Substitutions in a minibinder against a STAS/SEC14 domain-containing protein

The target was a STAS/SEC14 domain-containing protein from Sphingomonadaceae.

Target sequence, possibly a single domain of the protein: MYEITFRPAIDLIDIKWSGAFSPDIVATYAREVYAGFTSHKFSPGYLLRIDMSESAVQPQDAVVAFGEMFDGFPKASRIAIVTPSRLARMQVQRVMTQPYLRVFDRAEPALAWLTDRQTCLA

Starting minibinder: MSEEVLKLLSPLAREAVEVMRDYEKFSPGYPAEKGRISPIMRRILFEYAKDLSDEDVELLAKYSLPGFAKVFKEALRRRREAQ

Here is the predicted structure of the unmutated complex.
């Protein structure tokens, strides 16, 4: 199960995952992401929040799987992963060392970081 | 793809065309004109084909770039085998 919200006014694709992943669910999700990206006129450099707080899959496994699945998809400028588990956050941070990806325990701080105008001078 | 072809397509098929155009713009590692598309794009186009009429899929197979057209041609082949 997933919910995708496109917020083009702030250049954000806002995603919440719940439950488990399957190949069929991921394919349906990918079609919705691509269609929404297109219809809302997004471009590379957008902001991405992925809330894994209700997901049955560990956040690092999900990030790896989606990264492999979405090879060739236009790249975000910032990615915020939300998971309440301190252990999972530490594990994701050890695996995901990209400077544009951060992990948070709650959605509000993640959004604040994504939309921080002090780092976006263009 | 010409405006005349677009007028023949359903709204869902036109959505697929828009997605393919953005893919061409933003996915240079998988040039559809050379018969290659990313694994996820292949999956997406098969998902579109499931919900498209034979006429839509035939038009997309005929007028899309080679990498996209391969998917719609395969989708047509699978439909005929399922009959």
């Amino acid at each position: 199960m997933y919910e995708i919200t496109f917020r083009p006014a702030i250049d954000l694709i806002d995603i919440k995952w719940s439950g488990a992943f399957s190949p069929d669910i991921v394919a349906t999700y990918a079609r919705e992401v691509y269609a929404g990206f297109t219809s809302h006129k997004f471009s590379p450099g957008y902001l991405l929040r992925i809330d894994m707080s209700e997901s049955a899959v560990q956040p690092q496994d999900a990030v790896v799987a989606f990264g492999e699945m979405f090879d060739g998809f236009p790249k975000a400028s910032r990615i915020a992963i939300v998971t309440p588990s301190r252990l999972a956050r530490m594990q994701v941070q050890r695996v995901m060392t990209q400077p544009y990806l951060r992990v948070f325990d709650r959605a509000e701080p993640a959004l604040a970081w994504l939309t921080d105008r002090q780092t976006c001078l263009a | 793809m010409s405006e005349e072809v677009l007028k023949l397509l359903s709204p869902l098929a036109r959505e697929a065309v828009e997605v393919m155009r953005d893919y061409e713009k933003f996915s240079p590692g998988y040039p559809a004109e050379k018969g290659r598309i990313s694994p996820i794009m292949r999956r997406i186009l098969f998902e579109y084909a499931k919900d498209l009429s034979d006429e839509d899929v035939e038009l997309l197979a005929k007028y899309s770039l080679p990498g996209f057209a391969k998917v719609f041609k395969e989708a047509l082949r699978r439909r005929r085998e399922a009959q």

All structures and binding effects described here were inferred by computation, not observed in experiments.

Trial 1. Y48F removed the hydroxyl from a tyrosine in the binder's helix 3 that lay against target R31. The variant came out far behind the starting design in the prediction. It could not be placed reliably on the target, so its contacts were unknown, but the hydroxyl may have mattered beside the charged arginine.

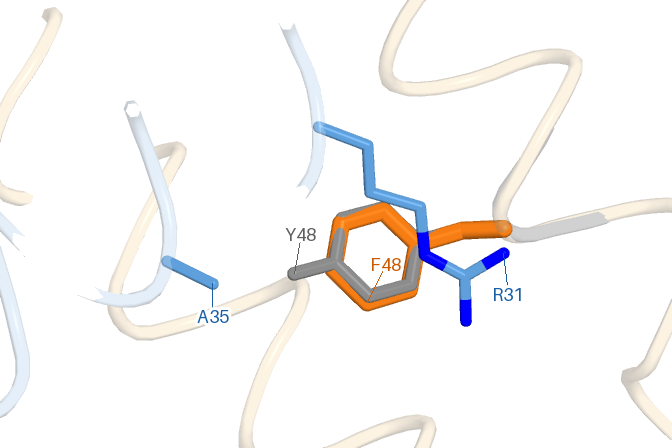
Y48F overlaid on the earlier pose, with the old side chain in gray, the new one in orange, and target R31 and A35 in blue. Throughout, dashed lines are the polar contacts of just the one model drawn; the text counts only contacts that most of the models share.

Trial 2. V19Y put a large ring in helix 2, where valine had rested on target Y34 and A35. This was predicted to diminish binding sharply. No dependable arrangement of the complex emerged, perhaps because tyrosine needed more room than the facing helices allowed.

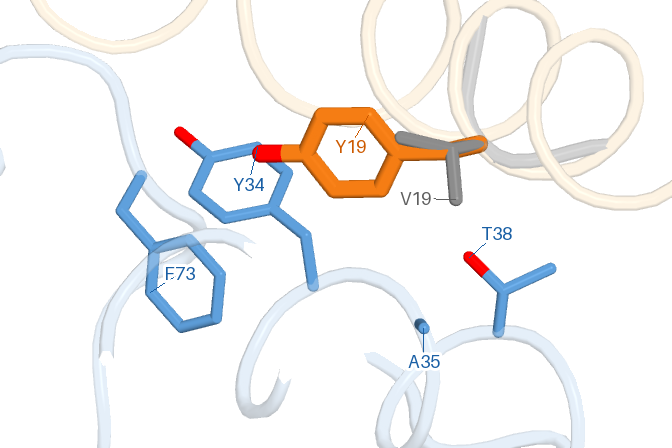
V19Y overlaid on the earlier pose, near target Y34, A35, T38 and F73.

Trial 3. Binder E15, also in helix 2, touched target A35, and E15W replaced it with tryptophan. The substitution was predicted to be severely damaging. The binding geometry became uncertain, and a rigid indole may have fitted poorly where a flexible, charged side chain had been.

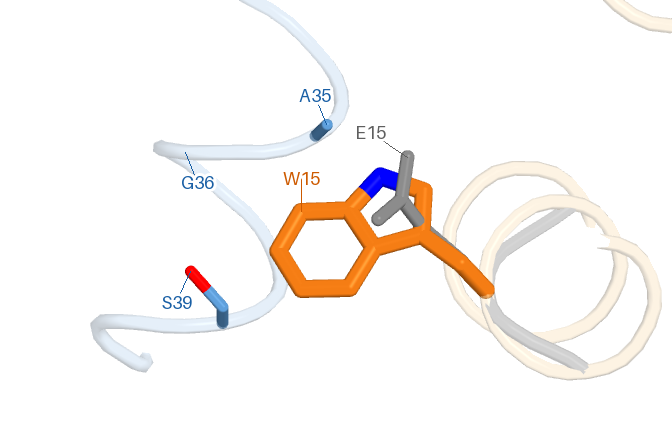
E15W overlaid on the earlier pose, beside target A35, G36 and S39.

Trial 4. R43D reversed the charge of a helix 3 arginine that hydrogen-bonded to the backbone of target P23. In the prediction, it fell far behind the starting design. The model gave no trustworthy contacts, but a short aspartate could probably neither reach that backbone nor donate a hydrogen bond to it.

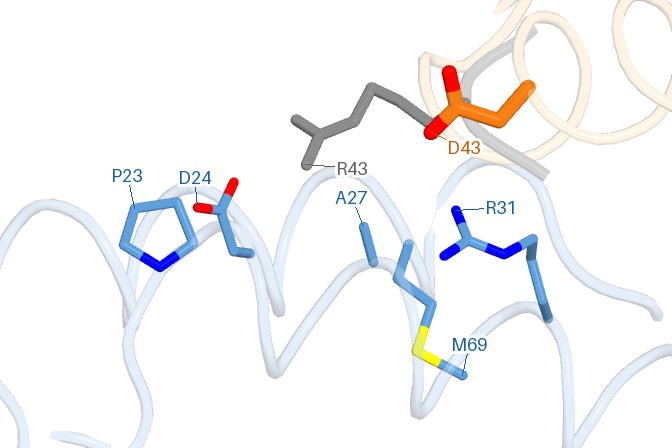
R43D with target P23, D24, A27, R31 and M69.

Trial 5. Y48E placed an acid where the binder's tyrosine had met target R31. It was expected to hurt binding badly. Although opposite charges can pair, the binder found no well-defined position, which suggested that charge could not stand in for the broad tyrosine side chain.

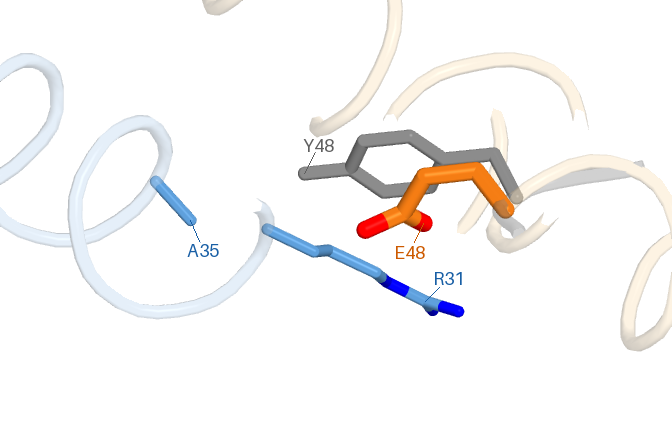
Y48E overlaid on the earlier pose, facing target R31 and A35.

Trial 6. V19S made the binder's contact with target Y34 and A35 smaller and polar. Predicted binding dropped steeply. The docking was unresolved, plausibly because serine gave up the nonpolar surface that valine had offered.

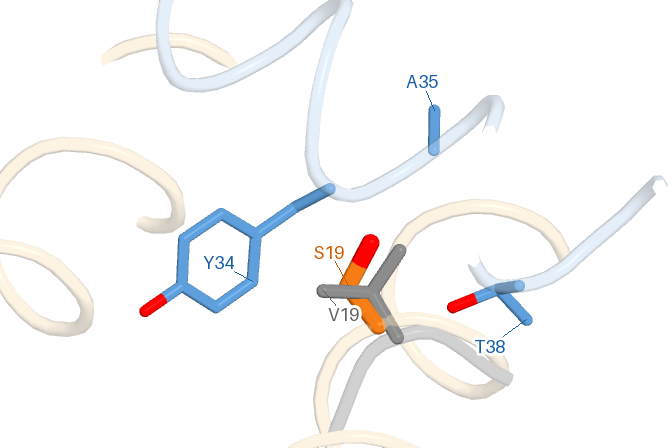
V19S overlaid on the earlier pose, with target Y34, A35 and T38.

Trial 7. F26D exchanged a helix 2 phenylalanine, nestled among target F37, P44 and P74, for aspartate. The variant came out far behind in the prediction and yielded no convincing complex. Aromatic and proline rings form a nonpolar patch, which would probably repay little of the cost of stripping water from a carboxylate.

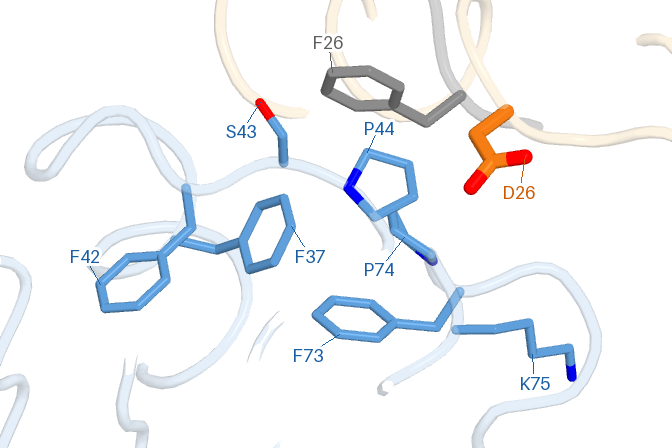
F26D among target F37, F42, P44, F73 and P74.

Trial 8. Y48L offered target R31 a branched aliphatic side chain in place of the binder's tyrosine. This was predicted to be highly damaging, and the binder's placement was left in doubt. Since phenylalanine and glutamate had fared similarly, the position seemed to need the ring and hydroxyl together.

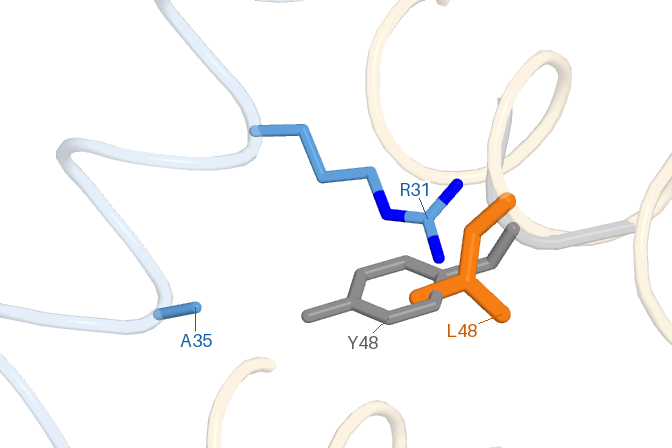
Y48L overlaid on the earlier pose, next to target R31 and A35.

Trial 9. V19M kept the binder residue facing target Y34 and A35 nonpolar but made it longer and more flexible. A large loss of binding was predicted, with no reliable fit. Taken with tyrosine and serine, the result suggested a need for both valine's compactness and its hydrophobicity.

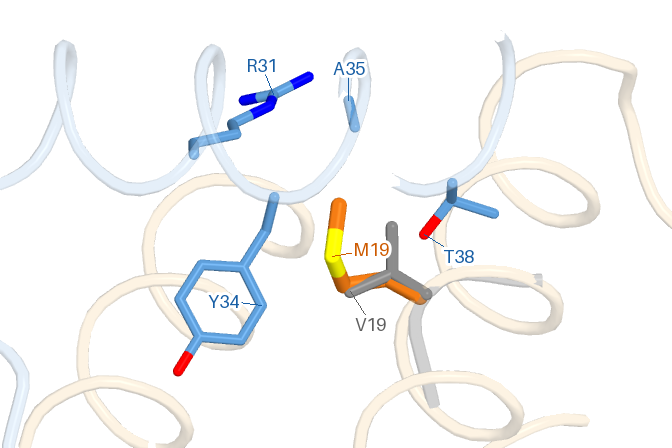
V19M overlaid on the earlier pose, near target R31, Y34, A35 and T38.

Trial 10. L12E introduced a negative charge at a helix 2 leucine that only grazed target R31. It came out behind the starting design in the prediction, and no new contacts could be assigned. So faint an original contact did not explain the loss, although leucine may have supported the binder's own fold.

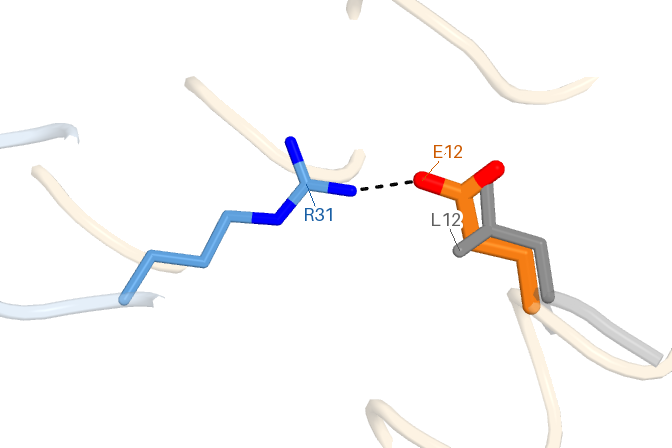
L12E and target R31.

Trial 11. F26N put a neutral amide in place of the binder ring that met target F37, P44 and P74. The substitution was expected to hurt binding, though less than aspartate had. The complex was again poorly defined, so losing the nonpolar ring appeared costly even without an added charge.

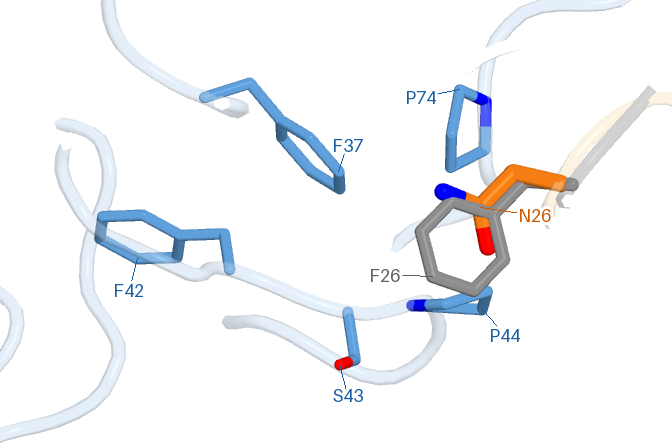
F26N with target F37, F42, S43, P44 and P74.

Trial 12. Binder M41 in helix 3 leaned on target Y34, and M41Y made it aromatic. This was predicted to diminish binding. The model settled on no clear orientation, possibly because a stiff ring could not mould itself around target Y34 as methionine could.

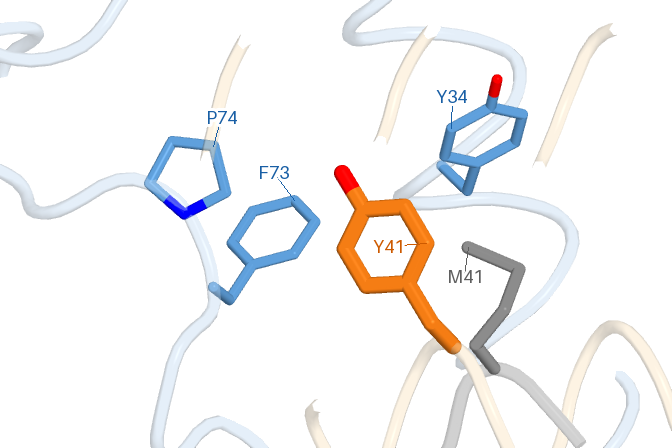
M41Y beside target Y34, F73 and P74.

Trial 13. I44W enlarged a helix 3 residue seated against target A30, R31 and Y34. The prediction put the variant far behind. Its contacts could not be established, but tryptophan was probably too bulky for a site that isoleucine already filled.

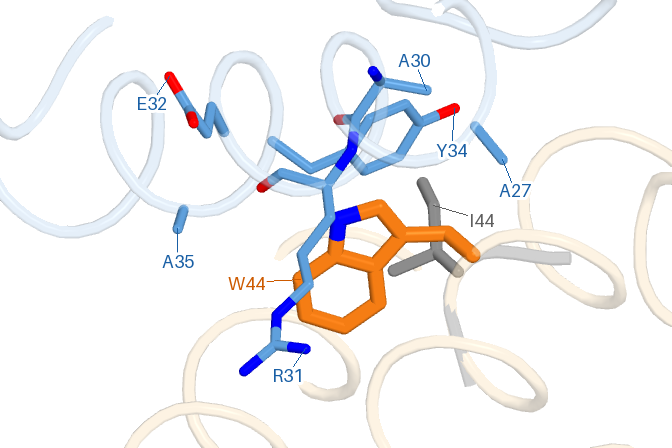
I44W overlaid on the earlier pose, with target A27, A30, R31 and Y34.

Trial 14. I40V trimmed one carbon from a helix 3 side chain touching target A30 and M69. It was predicted to be damaging, and the starting sequence remained the best design so far. That so small a change left the docking uncertain suggested an interface with little packing to spare.

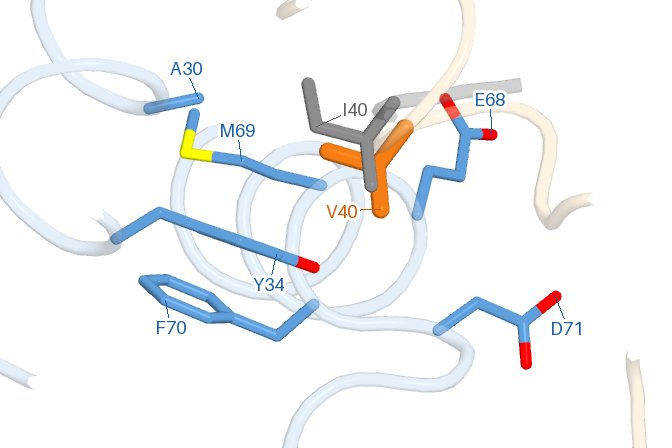
I40V near target A30, Y34, E68, M69, F70 and D71.

Trial 15. L12S put a small polar residue at the binder position that brushed target R31. Binding was predicted to weaken, and the binder had no secure placement. As with glutamate, the contacts offered little explanation, and leucine's contribution to the binder's helix or internal packing remained a possibility.

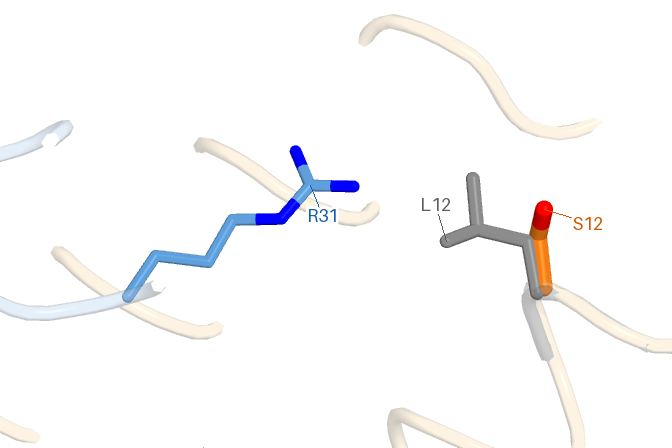
L12S overlaid on the earlier pose, with target R31.

Trial 16. D22Y replaced a helix 2 aspartate that touched and hydrogen-bonded to target T38. The variant came out ahead in the prediction and became the best design so far, so D22Y was carried forward. Binder Y22 lay against target F37, T38 and K41 and formed a hydrogen bond with the backbone of target F42. The longer side chain apparently more than repaid the lost bond to T38, adding a broad packing surface while reaching a polar partner in the target's loop.

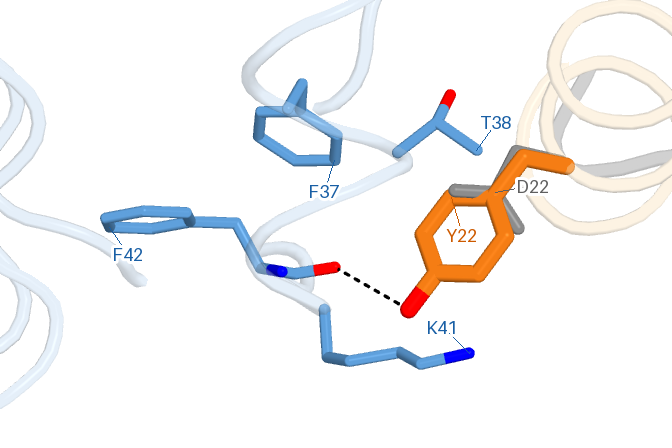
D22Y with target F37, T38, K41 and F42.

Trial 17. Y30K, made on the D22Y design, changed a binder loop tyrosine that hydrogen-bonded to target D71. It was predicted to be tolerated, with essentially no change, and was not kept. Lysine formed no salt bridge with that aspartate, nor any other lasting target contact, which implied that the original hydrogen bond had contributed little.

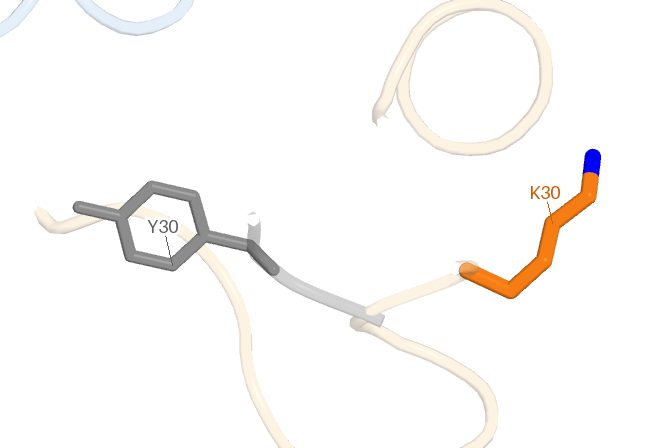
Y30K with the old binder overlaid on the new pose and no target residue near enough to draw.

Trial 18. Y23F removed the hydroxyl from a helix 2 tyrosine that had no persistent contact with the target. It was predicted to boost binding greatly over D22Y alone, making D22Y/Y23F the best design so far. Binder F23 settled among target Y34, F37, F73 and P74, while binder I40 lost its contact with target A30. The likely reason for the gain was that the ring could now enter a hydrophobic cluster without burying a polar group.

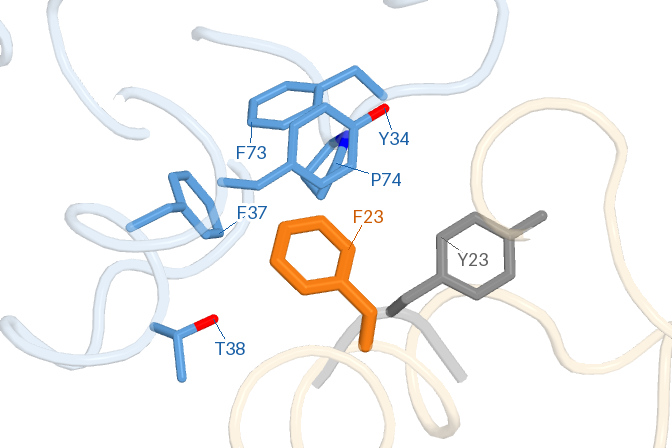
Y23F among target Y34, F37, T38, F73 and P74.

Trial 19. D51Q neutralized a helix 3 aspartate that formed a salt bridge with target R31. In the prediction it came out behind D22Y/Y23F, and it was dropped. Glutamine made only glancing contact with the arginine, so the lost charge pairing was the probable cause.

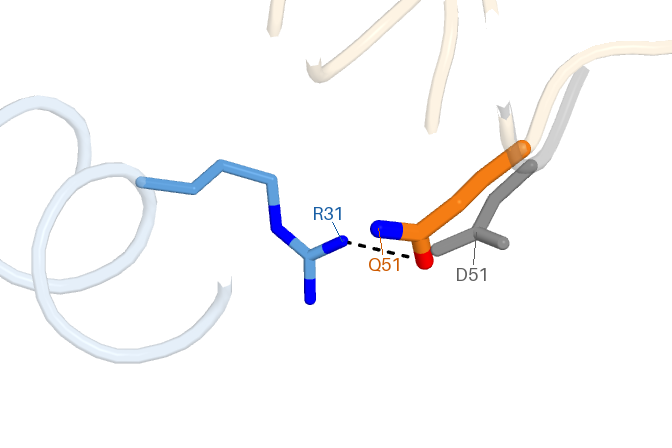
D51Q and target R31.

The best design overall was D22Y/Y23F, which came out far ahead of the start in the prediction and had a confidently modelled interface.

Final sequence: MSEEVLKLLSPLAREAVEVMRYFEKFSPGYPAEKGRISPIMRRILFEYAKDLSDEDVELLAKYSLPGFAKVFKEALRRRREAQ

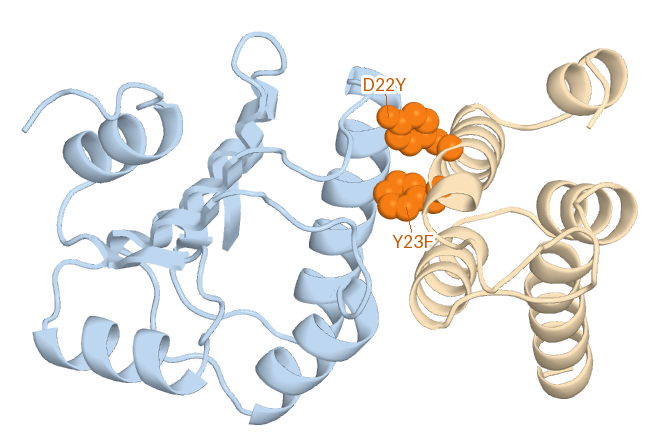
The final complex, with the target in pale blue, the binder in pale orange, and the side chains introduced by D22Y/Y23F as orange spheres.

For this target, the predictions favored a group of aromatic residues on binder helix 2. Phenylalanine at position 23 met target Y34, F37, F73 and P74, and phenylalanine at 26 covered target F37, P44 and P74. Tyrosine at 22 combined packing with hydrogen bonds to the backbone of target K41 and F42 in the final model. A hydroxyl thus seemed useful where it could find a partner and unwelcome within the nonpolar cluster.

Along the target's helix, the predictions favored compact hydrophobic residues, with binder V19, I40 and I44 all touching target Y34 in the final model. Target R31 was best served by tyrosine at binder position 48 and a negative charge at 51. Arginine was preferred to aspartate at 43, although its backbone partner moved from target P23 to E68, so its exact role was less certain. Binder L12 was worth keeping despite its minimal contact, whereas loop position 30 accepted lysine.

The predictions disfavored bulky rings at binder positions 15, 19, 41 and 44, polar replacements at 12, 19 and 26, a longer chain at 19 or a shorter one at 40, every replacement tried at 48, and loss of the charge at 51. All but the last were tried only on the starting design, whose interface may have been unusually easy to disturb.